Substitutions in a minibinder against GrpE

The target is protein GrpE from an unclassified member of Candidatus Omnitrophota.

Target sequence: MIDDQDIQDDDQPVEPEAKVILTAAEYDALVKEAQDYKEKYLRLYAEFDNARKRMEREKIEFIKYANEGLILEFLDILDDLHRSVDAVKAQAGTDPNLAKGLELVVKRLDDVLARNGVKVIEAKGKPFDHDQHEVLMQEESDRHDDNVVMDEFQKGYKLHDKVVRTAKVKLAKKKSA

Starting binder sequence: DIIEALKKRIELQKALIPILKELIKKVKDSGNDDFVKFLEKIIDTMEKQYNDIMEEFKEEEKQ

Predicted structure:
Amino acid sequence: MIDDQDIQDDDQPVEPEAKVILTAAEYDALVKEAQDYKEKYLRLYAEFDNARKRMEREKIEFIKYANEGLILEFLDILDDLHRSVDAVKAQAGTDPNLAKGLELVVKRLDDVLARNGVKVIEAKGKPFDHDQHEVLMQEESDRHDDNVVMDEFQKGYKLHDKVVRTAKVKLAKKKSA
Amino acid sequence: DIIEALKKRIELQKALIPILKELIKKVKDSGNDDFVKFLEKIIDTMEKQYNDIMEEFKEEEKQ
């Protein structure tokens, strides 16, 4: 864009420049106008740079969480798989090769999800955390501190730093007097 | 942006699908037909999504 400026009109001898006479007020007004434009330029540049940085962060987050939808659909599957493997392992007379084979495949699935940022939320034995846990039931207990997770009804998961499903838990509650 | 997000989806599907197919083989020997159908549906969904993504890549190449 810079290269197409006109230069074709400069065939005049140098003559005395016309003098421009300004009052002090006119000079101050021009200086103020120039300063206002400089401030506007600097403000616009700062706003543009901030917007650019924000868009870059948003792009990174979008890519980071691209698989959230697929992972959410897969979590119910993962629950069923883990439950099925546990049931097969608990049955008397189960073929040991079948049980081992299922366990290894489920571990490979867990490993793939872990490499993609999926982490299980630790719940049992931990203090309640309303960001990561959802209470389905409270039960009086002498053996646990108040508001400690006694049991887990459904596993919770995170994708990177985002809780995509809370753990469904039972909390301990001290007996009322 | 969209292309990179689709690539991440494809990589996850490529890792999961063969593992699920191996699981089906092991479960078929147990006679648990309901579990096999469950796994087959999941694989079908993932393969359909993969094919849709690959069609989108073909349209992008034509531009």

All structures and outcomes here are computed predictions, plausible but never checked by measurement.

Q: The first candidate carries I19Y and N32R. Binder Ile19, in helix 1, rests against target Arg108 and Leu109, while binder Asn32, in a loop, has no steady partner. For predicted binding, is this an upgrade or a downgrade from the starting design?

A: A downgrade. The model cannot place the candidate reliably, so there are no new contacts to read. Tyrosine may be too bulky for the space isoleucine fills. The starting sequence remains the working design.

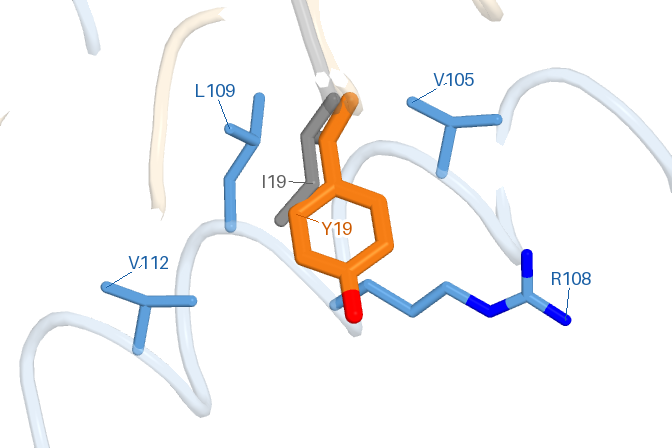
I19Y, with the old side chain gray, the new one orange, and target Val105, Arg108, Leu109 and Val112 blue. The close-ups each come from a single predicted structure, whose polar contacts are dashed; only those that persist from model to model count as bonds in the text.

Q: Binder Leu16 in helix 1 touches target Val112, and binder Gln49 in helix 2 grazes target Leu70 and Glu73. Do L16I and Q49K, together with the loop substitution N32R, leave predicted binding better or worse?

A: Better, and all three enter the working design. Binder Ile16 meets target Phe74 and Leu109, Lys49 forms a salt bridge with target Glu73, and Arg32 brushes target Val88. Elsewhere, binder Leu12 gains target Ile71, while Leu20 eases off target Leu109. Both the hydrophobic fit and the charge pair could contribute.

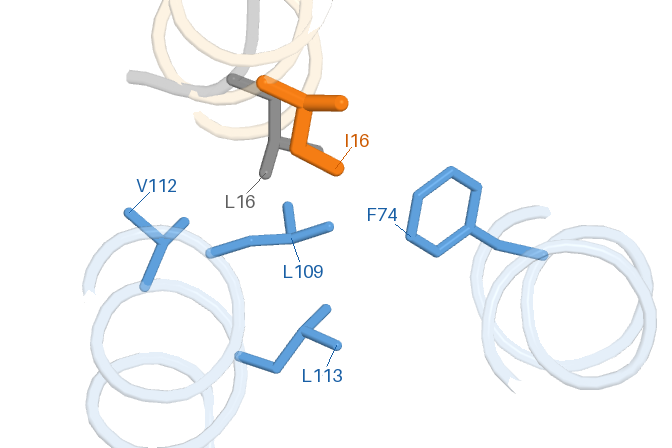
L16I beside target Phe74, Leu109, Val112 and Leu113.

Q: In binder helix 1, Ala5 touches target Phe62 and Ile19 touches target Arg108 and Leu109; in helix 2, Phe38 lies against target Asp80. Judge the candidate with A5I, I19M and F38I: does predicted binding drop?

A: Yes, it drops sharply, and no dependable bound structure emerges. All three side chains stay hydrophobic, which suggests that shape matters at one or more of these sites.

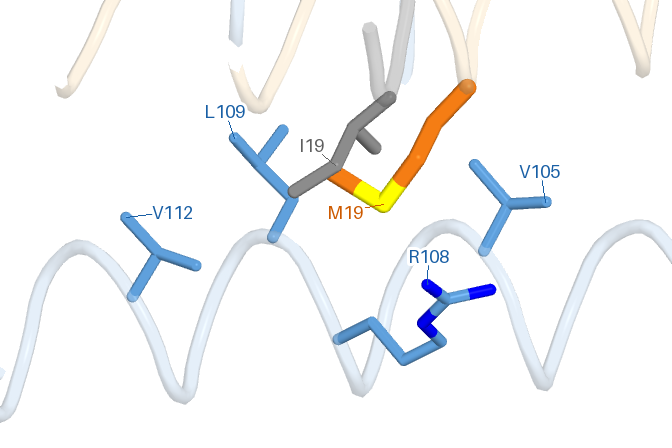
I19M beside target Val105, Arg108, Leu109 and Val112.

Q: Along binder helix 1, Arg9 hydrogen-bonds to the backbone of target Ala66, Ala15 sits against target Val112, and Leu20 skims target Phe74, Leu81 and Leu109. Does modelled binding survive R9E, A15N and L20K intact?

A: No, it is predicted to weaken greatly, and the binder's placement becomes uncertain. Each substitution is suspect: glutamate cannot donate arginine's hydrogen bond, and asparagine and lysine bring polar groups to a hydrophobic surface.

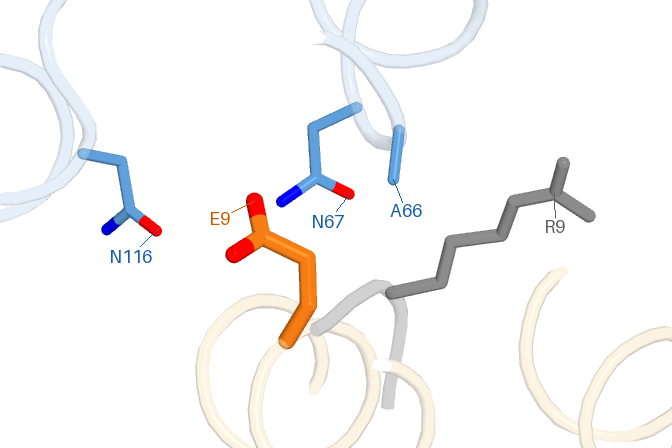
R9E, overlaid on the earlier design's pose, with target Ala66, Asn67 and Asn116.

Q: I19Y now comes alone, replacing the binder isoleucine that lies against target Arg108 and Leu109. True or false: this candidate is predicted to bind less tightly than the working design.

A: True, far less tightly in the model, which finds no convincing complex. This time the loss belongs to the tyrosine. A large, rigid ring with a polar tip probably fits poorly where a compact aliphatic side chain meets the target helix.

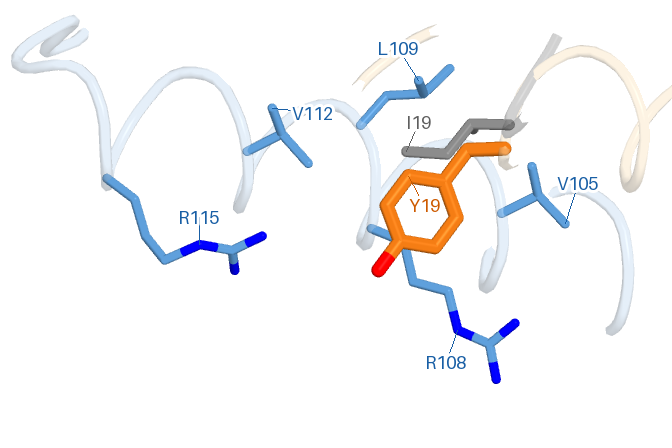
I19Y among target Val105, Arg108, Leu109, Val112 and Arg115.

Q: Binder Leu12 in helix 1 nestles against target Asn67, Leu70 and Ile71, and binder Lys49 pairs with target Glu73. For predicted binding, is L12Q with K49H an upgrade or a downgrade?

A: A large downgrade, with no trustworthy contacts to inspect. Glutamine makes a hydrophobic contact polar, and histidine, shorter than lysine and mostly neutral, is unlikely to keep the salt bridge. Their effects cannot be separated here.

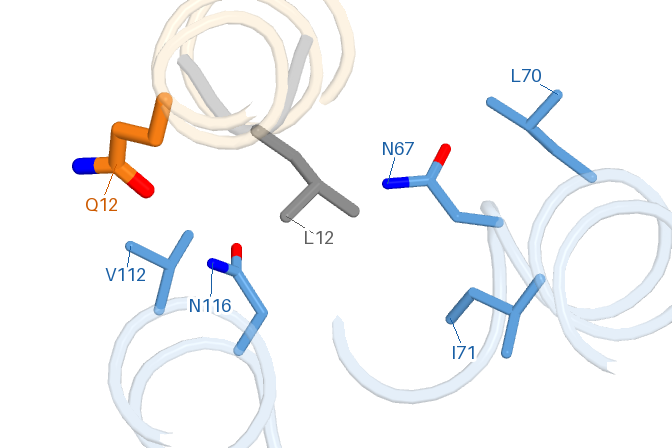
L12Q near target Asn67, Leu70, Ile71, Val112 and Asn116.

Q: In binder helix 1, Ala15 touches target Val112, Glu22 touches target Val105 and forms a salt bridge with target Arg108, and Lys26 lies over target Gly101 and Val105. Judge A15L, E22Y and K26D together: does predicted binding drop?

A: Yes, steeply, and the candidate has no well-defined position on the target. Leucine may crowd a site suited to alanine, tyrosine gives up a charge pair, and aspartate lacks lysine's long hydrocarbon stem. Any of these could be responsible.

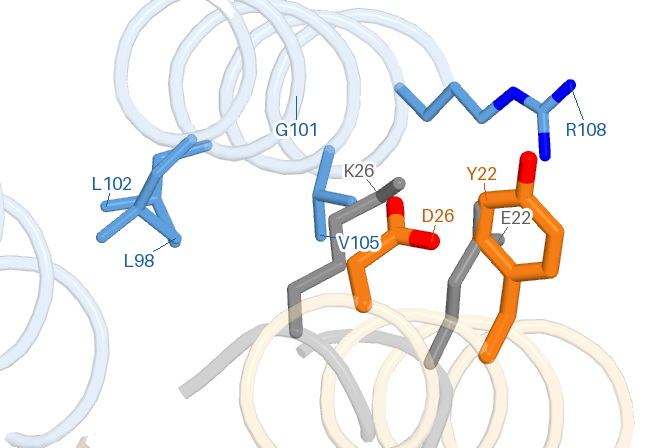
K26D and E22Y with target Leu98, Gly101, Leu102, Val105 and Arg108.

Q: Binder Lys8 in helix 1 runs along target Ile63 and Ala66 and makes a backbone hydrogen bond to target Asn67. Does modelled binding survive K8I intact?

A: No, it is expected to weaken severely, and the complex can no longer be modelled with confidence. Hydrophobic neighbours do not guarantee that isoleucine will suit a site. Its short, branched side chain may be unable to follow the surface as flexible lysine does.

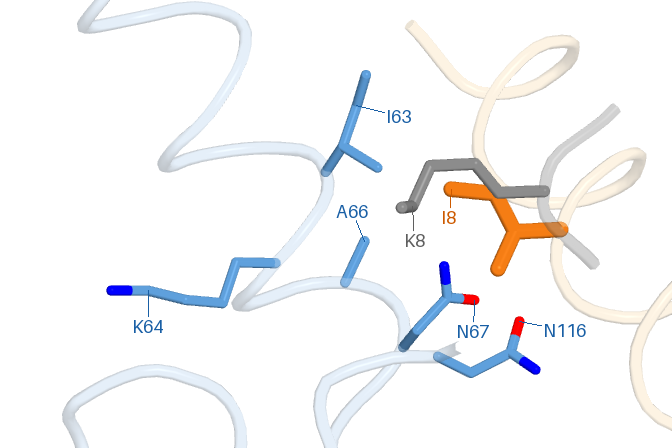
K8I near target Ile63, Lys64, Ala66, Asn67 and Asn116.

Q: Binder Lys26 covers target Gly101 and Val105, Ser30 in the binder's loop just reaches target Leu98, and binder Lys49 pairs with target Glu73. True or false: K26A, S30F and K49M together loosen predicted binding.

A: True, and by a wide margin. No reliable arrangement is found, so the cause is a matter of inference. Alanine offers less contact surface, methionine has no charge to match the glutamate, and phenylalanine may crowd the loop.

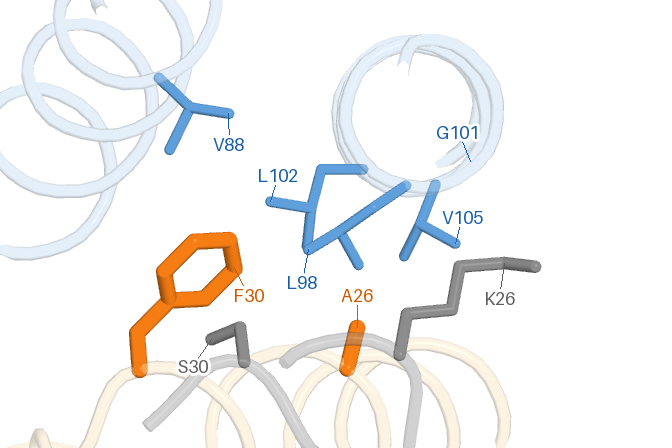
K26A and S30F with target Val88, Leu98, Gly101, Leu102 and Val105.

Q: Asp1, at the binder's N-terminus, touches target Lys59. Binder Lys8 contacts target Ile63, Ala66 and Asn67, and binder Lys26 contacts target Gly101 and Val105. Do D1K, K8E and K26L leave predicted binding better or worse?

A: Worse. Binder Lys1 still touches target Lys59, now bringing like charges together. Binder Glu8 keeps the backbone hydrogen bond but loses the packing against target Ile63 and Ala66. These costs may outweigh anything binder Leu26 gains by adding target Leu102 to its contacts.

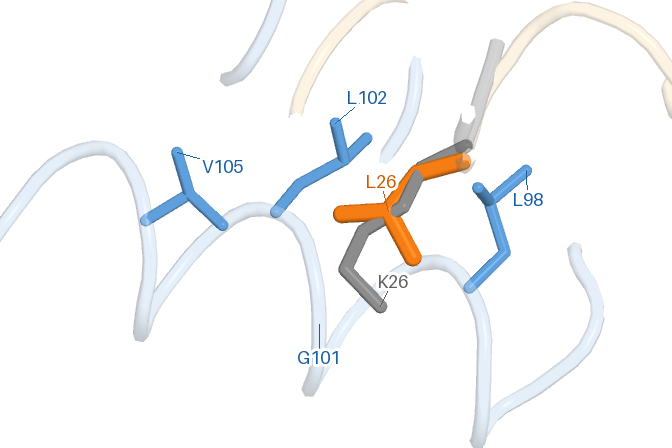
K26L beside target Leu98, Gly101, Leu102 and Val105.

Q: L12A trims the binder leucine that meets target Asn67, Leu70 and Ile71 to a methyl group. Judge this candidate: does predicted binding drop?

A: Yes, it drops a long way, leaving no credible docked structure. Since the substitution comes alone, it shows that the model depends on this side chain in the working design. Alanine probably leaves a gap where leucine buries hydrophobic surface.

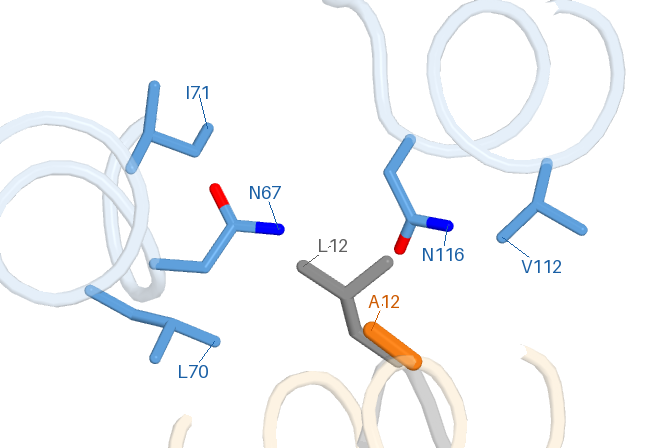
L12A near target Asn67, Leu70, Ile71, Val112 and Asn116.

Q: Binder Ile16 presses against target Phe74 and Leu109, and binder Lys49 holds the salt bridge to target Glu73. Does modelled binding survive I16V and K49A intact?

A: No, the prediction is much weaker binding, with the binder's position unresolved. Valine is a carbon shorter and may fall short of the hydrophobic patch, while alanine cannot form the salt bridge. The pairing leaves open which loss matters more.

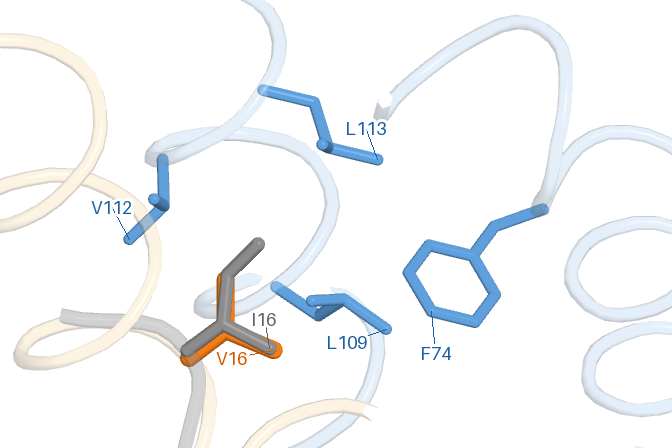
I16V beside target Phe74, Leu109, Val112 and Leu113.

Q: In binder helix 1, Leu12 meets target Asn67, Leu70 and Ile71, and Leu23 meets target Leu81, Leu102 and Val105. In helix 2, Ile42 meets target Ile77. For predicted binding, is the candidate with L12M, L23F and I42M an upgrade or a downgrade?

A: A downgrade. All three positions keep their partners, with Met12 adding target Asn116 and Phe23 adding target Val85 and Val106. Binder Ser30 settles against target Leu98, and the backbone hydrogen bond to target Asn67 passes from binder Lys8 to Arg9. However, binder Phe35 loses target Leu81 and Ser84. The added bulk may shift the binder, so that new contacts come at the expense of a useful one.

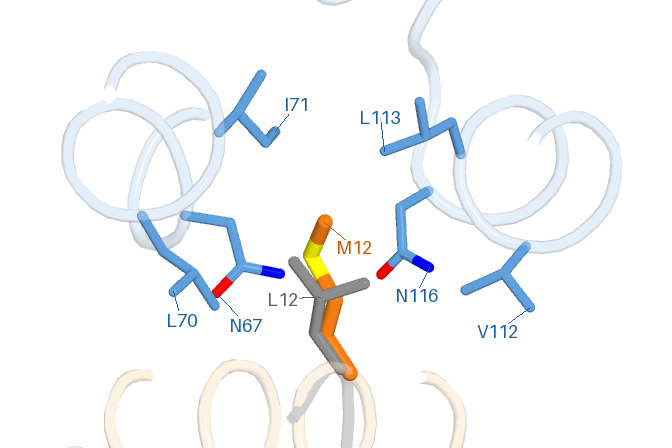
L12M among target Asn67, Leu70, Ile71, Val112, Leu113 and Asn116.

Q: Binder Glu4 and Lys8, a turn apart in helix 1, both touch target Ile63, and Lys8 also contacts target Ala66 and Asn67. True or false: swapping their charges with E4K and K8E loosens predicted binding.

A: True, very much so, and the model settles on no clear binding mode. Net charge is unchanged, so the location of each side chain seems to matter. The result fits a preference for lysine at position 8, although E4K may share the blame.

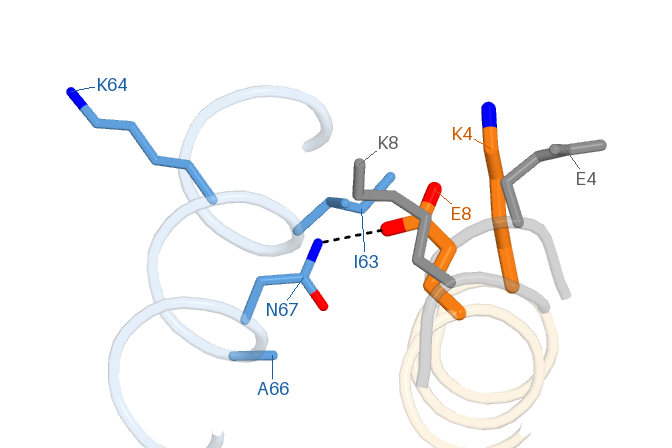
K8E and E4K with target Ile63, Lys64, Ala66 and Asn67.

Q: The binder's terminal Asp1 lies against target Lys59. Does D1S leave predicted binding better or worse than in the working design?

A: Better, and D1S is carried forward. Binder Ser1 makes only glancing contact with target Lys59, Phe62 and Ile63. The contacts do not explain the gain.

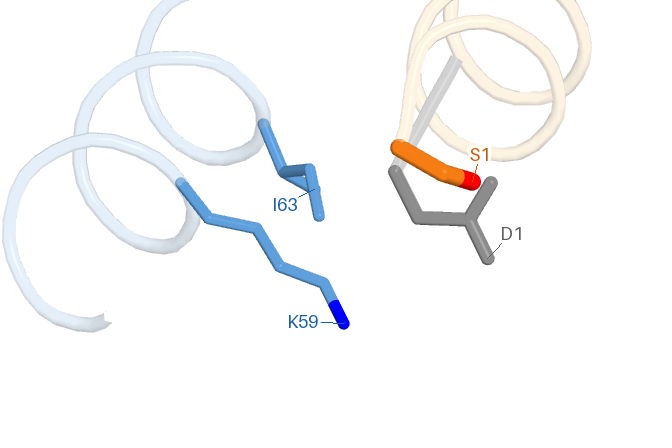
D1S near target Lys59 and Ile63.

Q: In binder helix 1, Ile2 grazes target Phe62, Leu23 touches target Leu81 and Val105, and Lys26 covers target Gly101 and Val105. Judge I2Y, L23M and K26Y together: does predicted binding drop?

A: No, it holds about steady, and the working design is unchanged. Binder Tyr2 rests more fully on target Phe62, Met23 keeps leucine's partners, and Tyr26 adds target Leu102. These sites appear to accept this combination, though gains and losses could be cancelling.

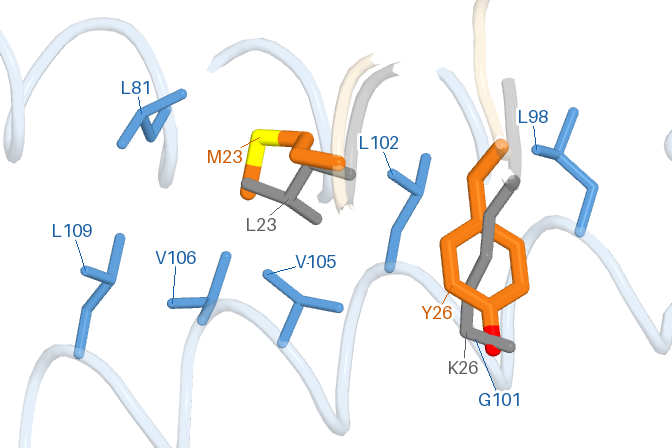
K26Y and L23M with target residues including Leu81, Gly101, Leu102 and Val105.

Q: Binder Gln13 in helix 1 leans on target Leu70, and binder Ile42 in helix 2 leans on target Ile77. Does modelled binding survive Q13L and I42S intact?

A: Yes, and it is predicted to improve greatly, so both join the working design. Each new residue keeps the same partner. Binder Arg9 gains contact with target Leu70 and a backbone hydrogen bond to target Asn67, Leu23 gains target Val106, and Leu12 loses target Leu70 and Ile71. Leucine plausibly suits target Leu70 better than glutamine does, and the small serine may let the helices settle differently, but neither substitution is tested alone.

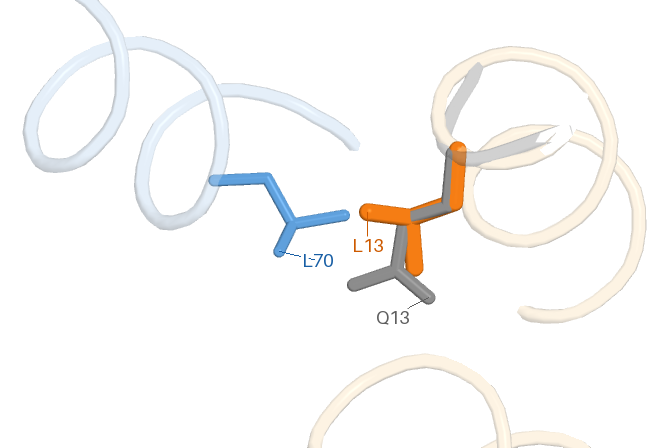
Q13L beside target Leu70.

Q: Binder Phe35 in helix 2 sits against target Leu81 and Ser84. For predicted binding, is F35D an upgrade or a downgrade?

A: A downgrade. Binder Asp35 touches and hydrogen-bonds to target Ser84 but loses target Leu81. Elsewhere, binder Ser30 gains target Val88 and Gln91, and Leu12 gains target Asn116. Binder Lys8 loses its hydrogen bond to target Asn67, Ile19 loses target Val105, and Val27 loses target Leu102. The new polar bond probably cannot repay the loss of a ring covering hydrophobic surface.

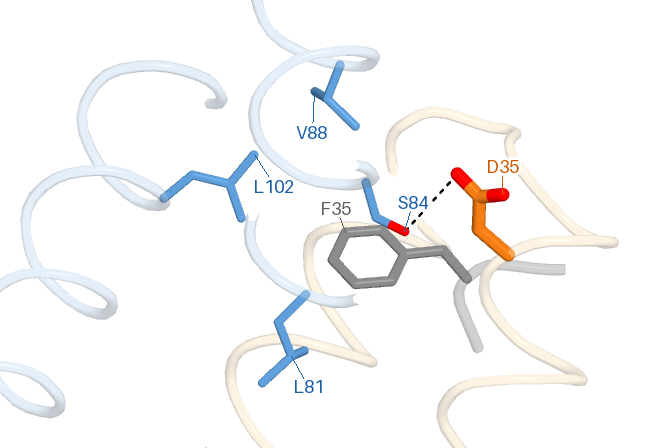
F35D with target Leu81, Ser84, Val88 and Leu102.

Q: Binder Ile2 lightly touches target Phe62, and binder Lys26 now spans target Gly101, Leu102 and Val105. True or false: with I2Q and K26R, the candidate is predicted to bind less tightly than the working design.

A: False; predicted binding is roughly equal, and neither substitution is kept. Binder Gln2 and Arg26 reproduce the old contacts, and binder Leu12 regains target Leu70. Position 2 seems peripheral, and arginine's long stem can probably stand in for lysine's.

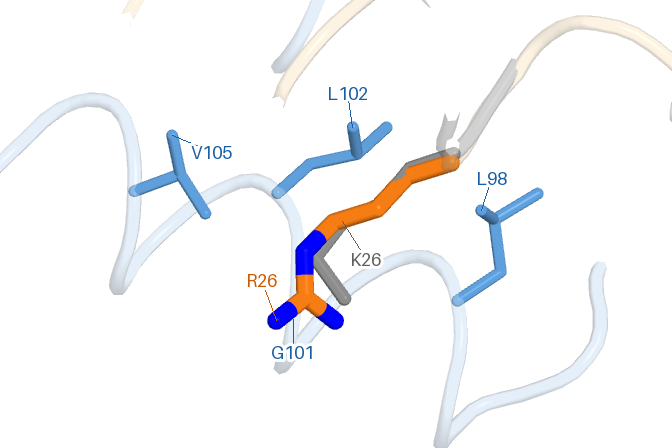
K26R beside target Leu98, Gly101, Leu102 and Val105.

The best design overall carries D1S, Q13L, L16I, N32R, I42S and Q49K, and is predicted to bind far better than the starting design, through a confidently modelled interface.

Final binder sequence: SIIEALKKRIELLKAIIPILKELIKKVKDSGRDDFVKFLEKSIDTMEKKYNDIMEEFKEEEKQ

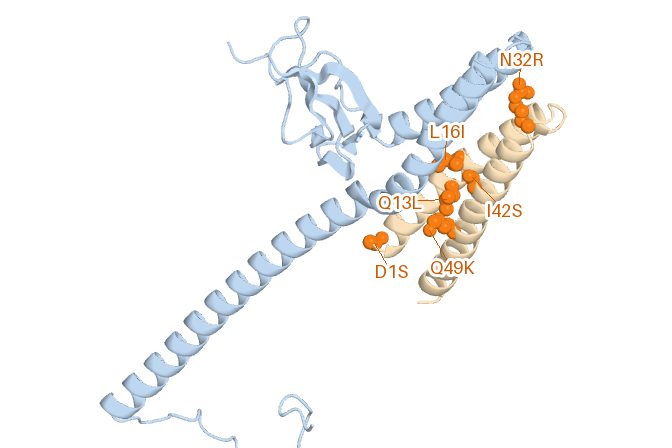
The final complex, with the target pale blue, the binder pale orange, and side chains that differ from the start as orange spheres.

Against this target, the predictions favor an aliphatic stripe along binder helix 1: Leu13 on target Leu70, Ile16 on target Phe74 and Leu109, Ile19 on target Val105, Arg108 and Leu109, and Leu23 on target Leu81, Val105 and Val106. Single substitutions give the clearest support for keeping binder Ile19, Leu12 beside target Asn67, Lys8 along target Ile63 and Ala66, and the Phe35 ring against target Leu81 and Ser84.

Around that core, the favored design pairs binder Glu22 with target Arg108 and binder Lys49 with target Glu73, while binder Arg9 and Arg32 hydrogen-bond to the target's Ala66 backbone and Gln91, respectively. It also has small residues at binder positions 15 and 42. The evidence for all of these comes from combined substitutions. Serine is favored over aspartate at position 1, position 2 appears permissive, and position 26 seems to accept long side chains such as lysine, arginine or tyrosine.

The predictions argue against tyrosine at binder position 19, alanine at 12, isoleucine at 8 and aspartate at 35. More tentatively, they discourage removing the salt bridges, putting polar groups into the helix 1 stripe, or enlarging its side chains simply to touch more of the target.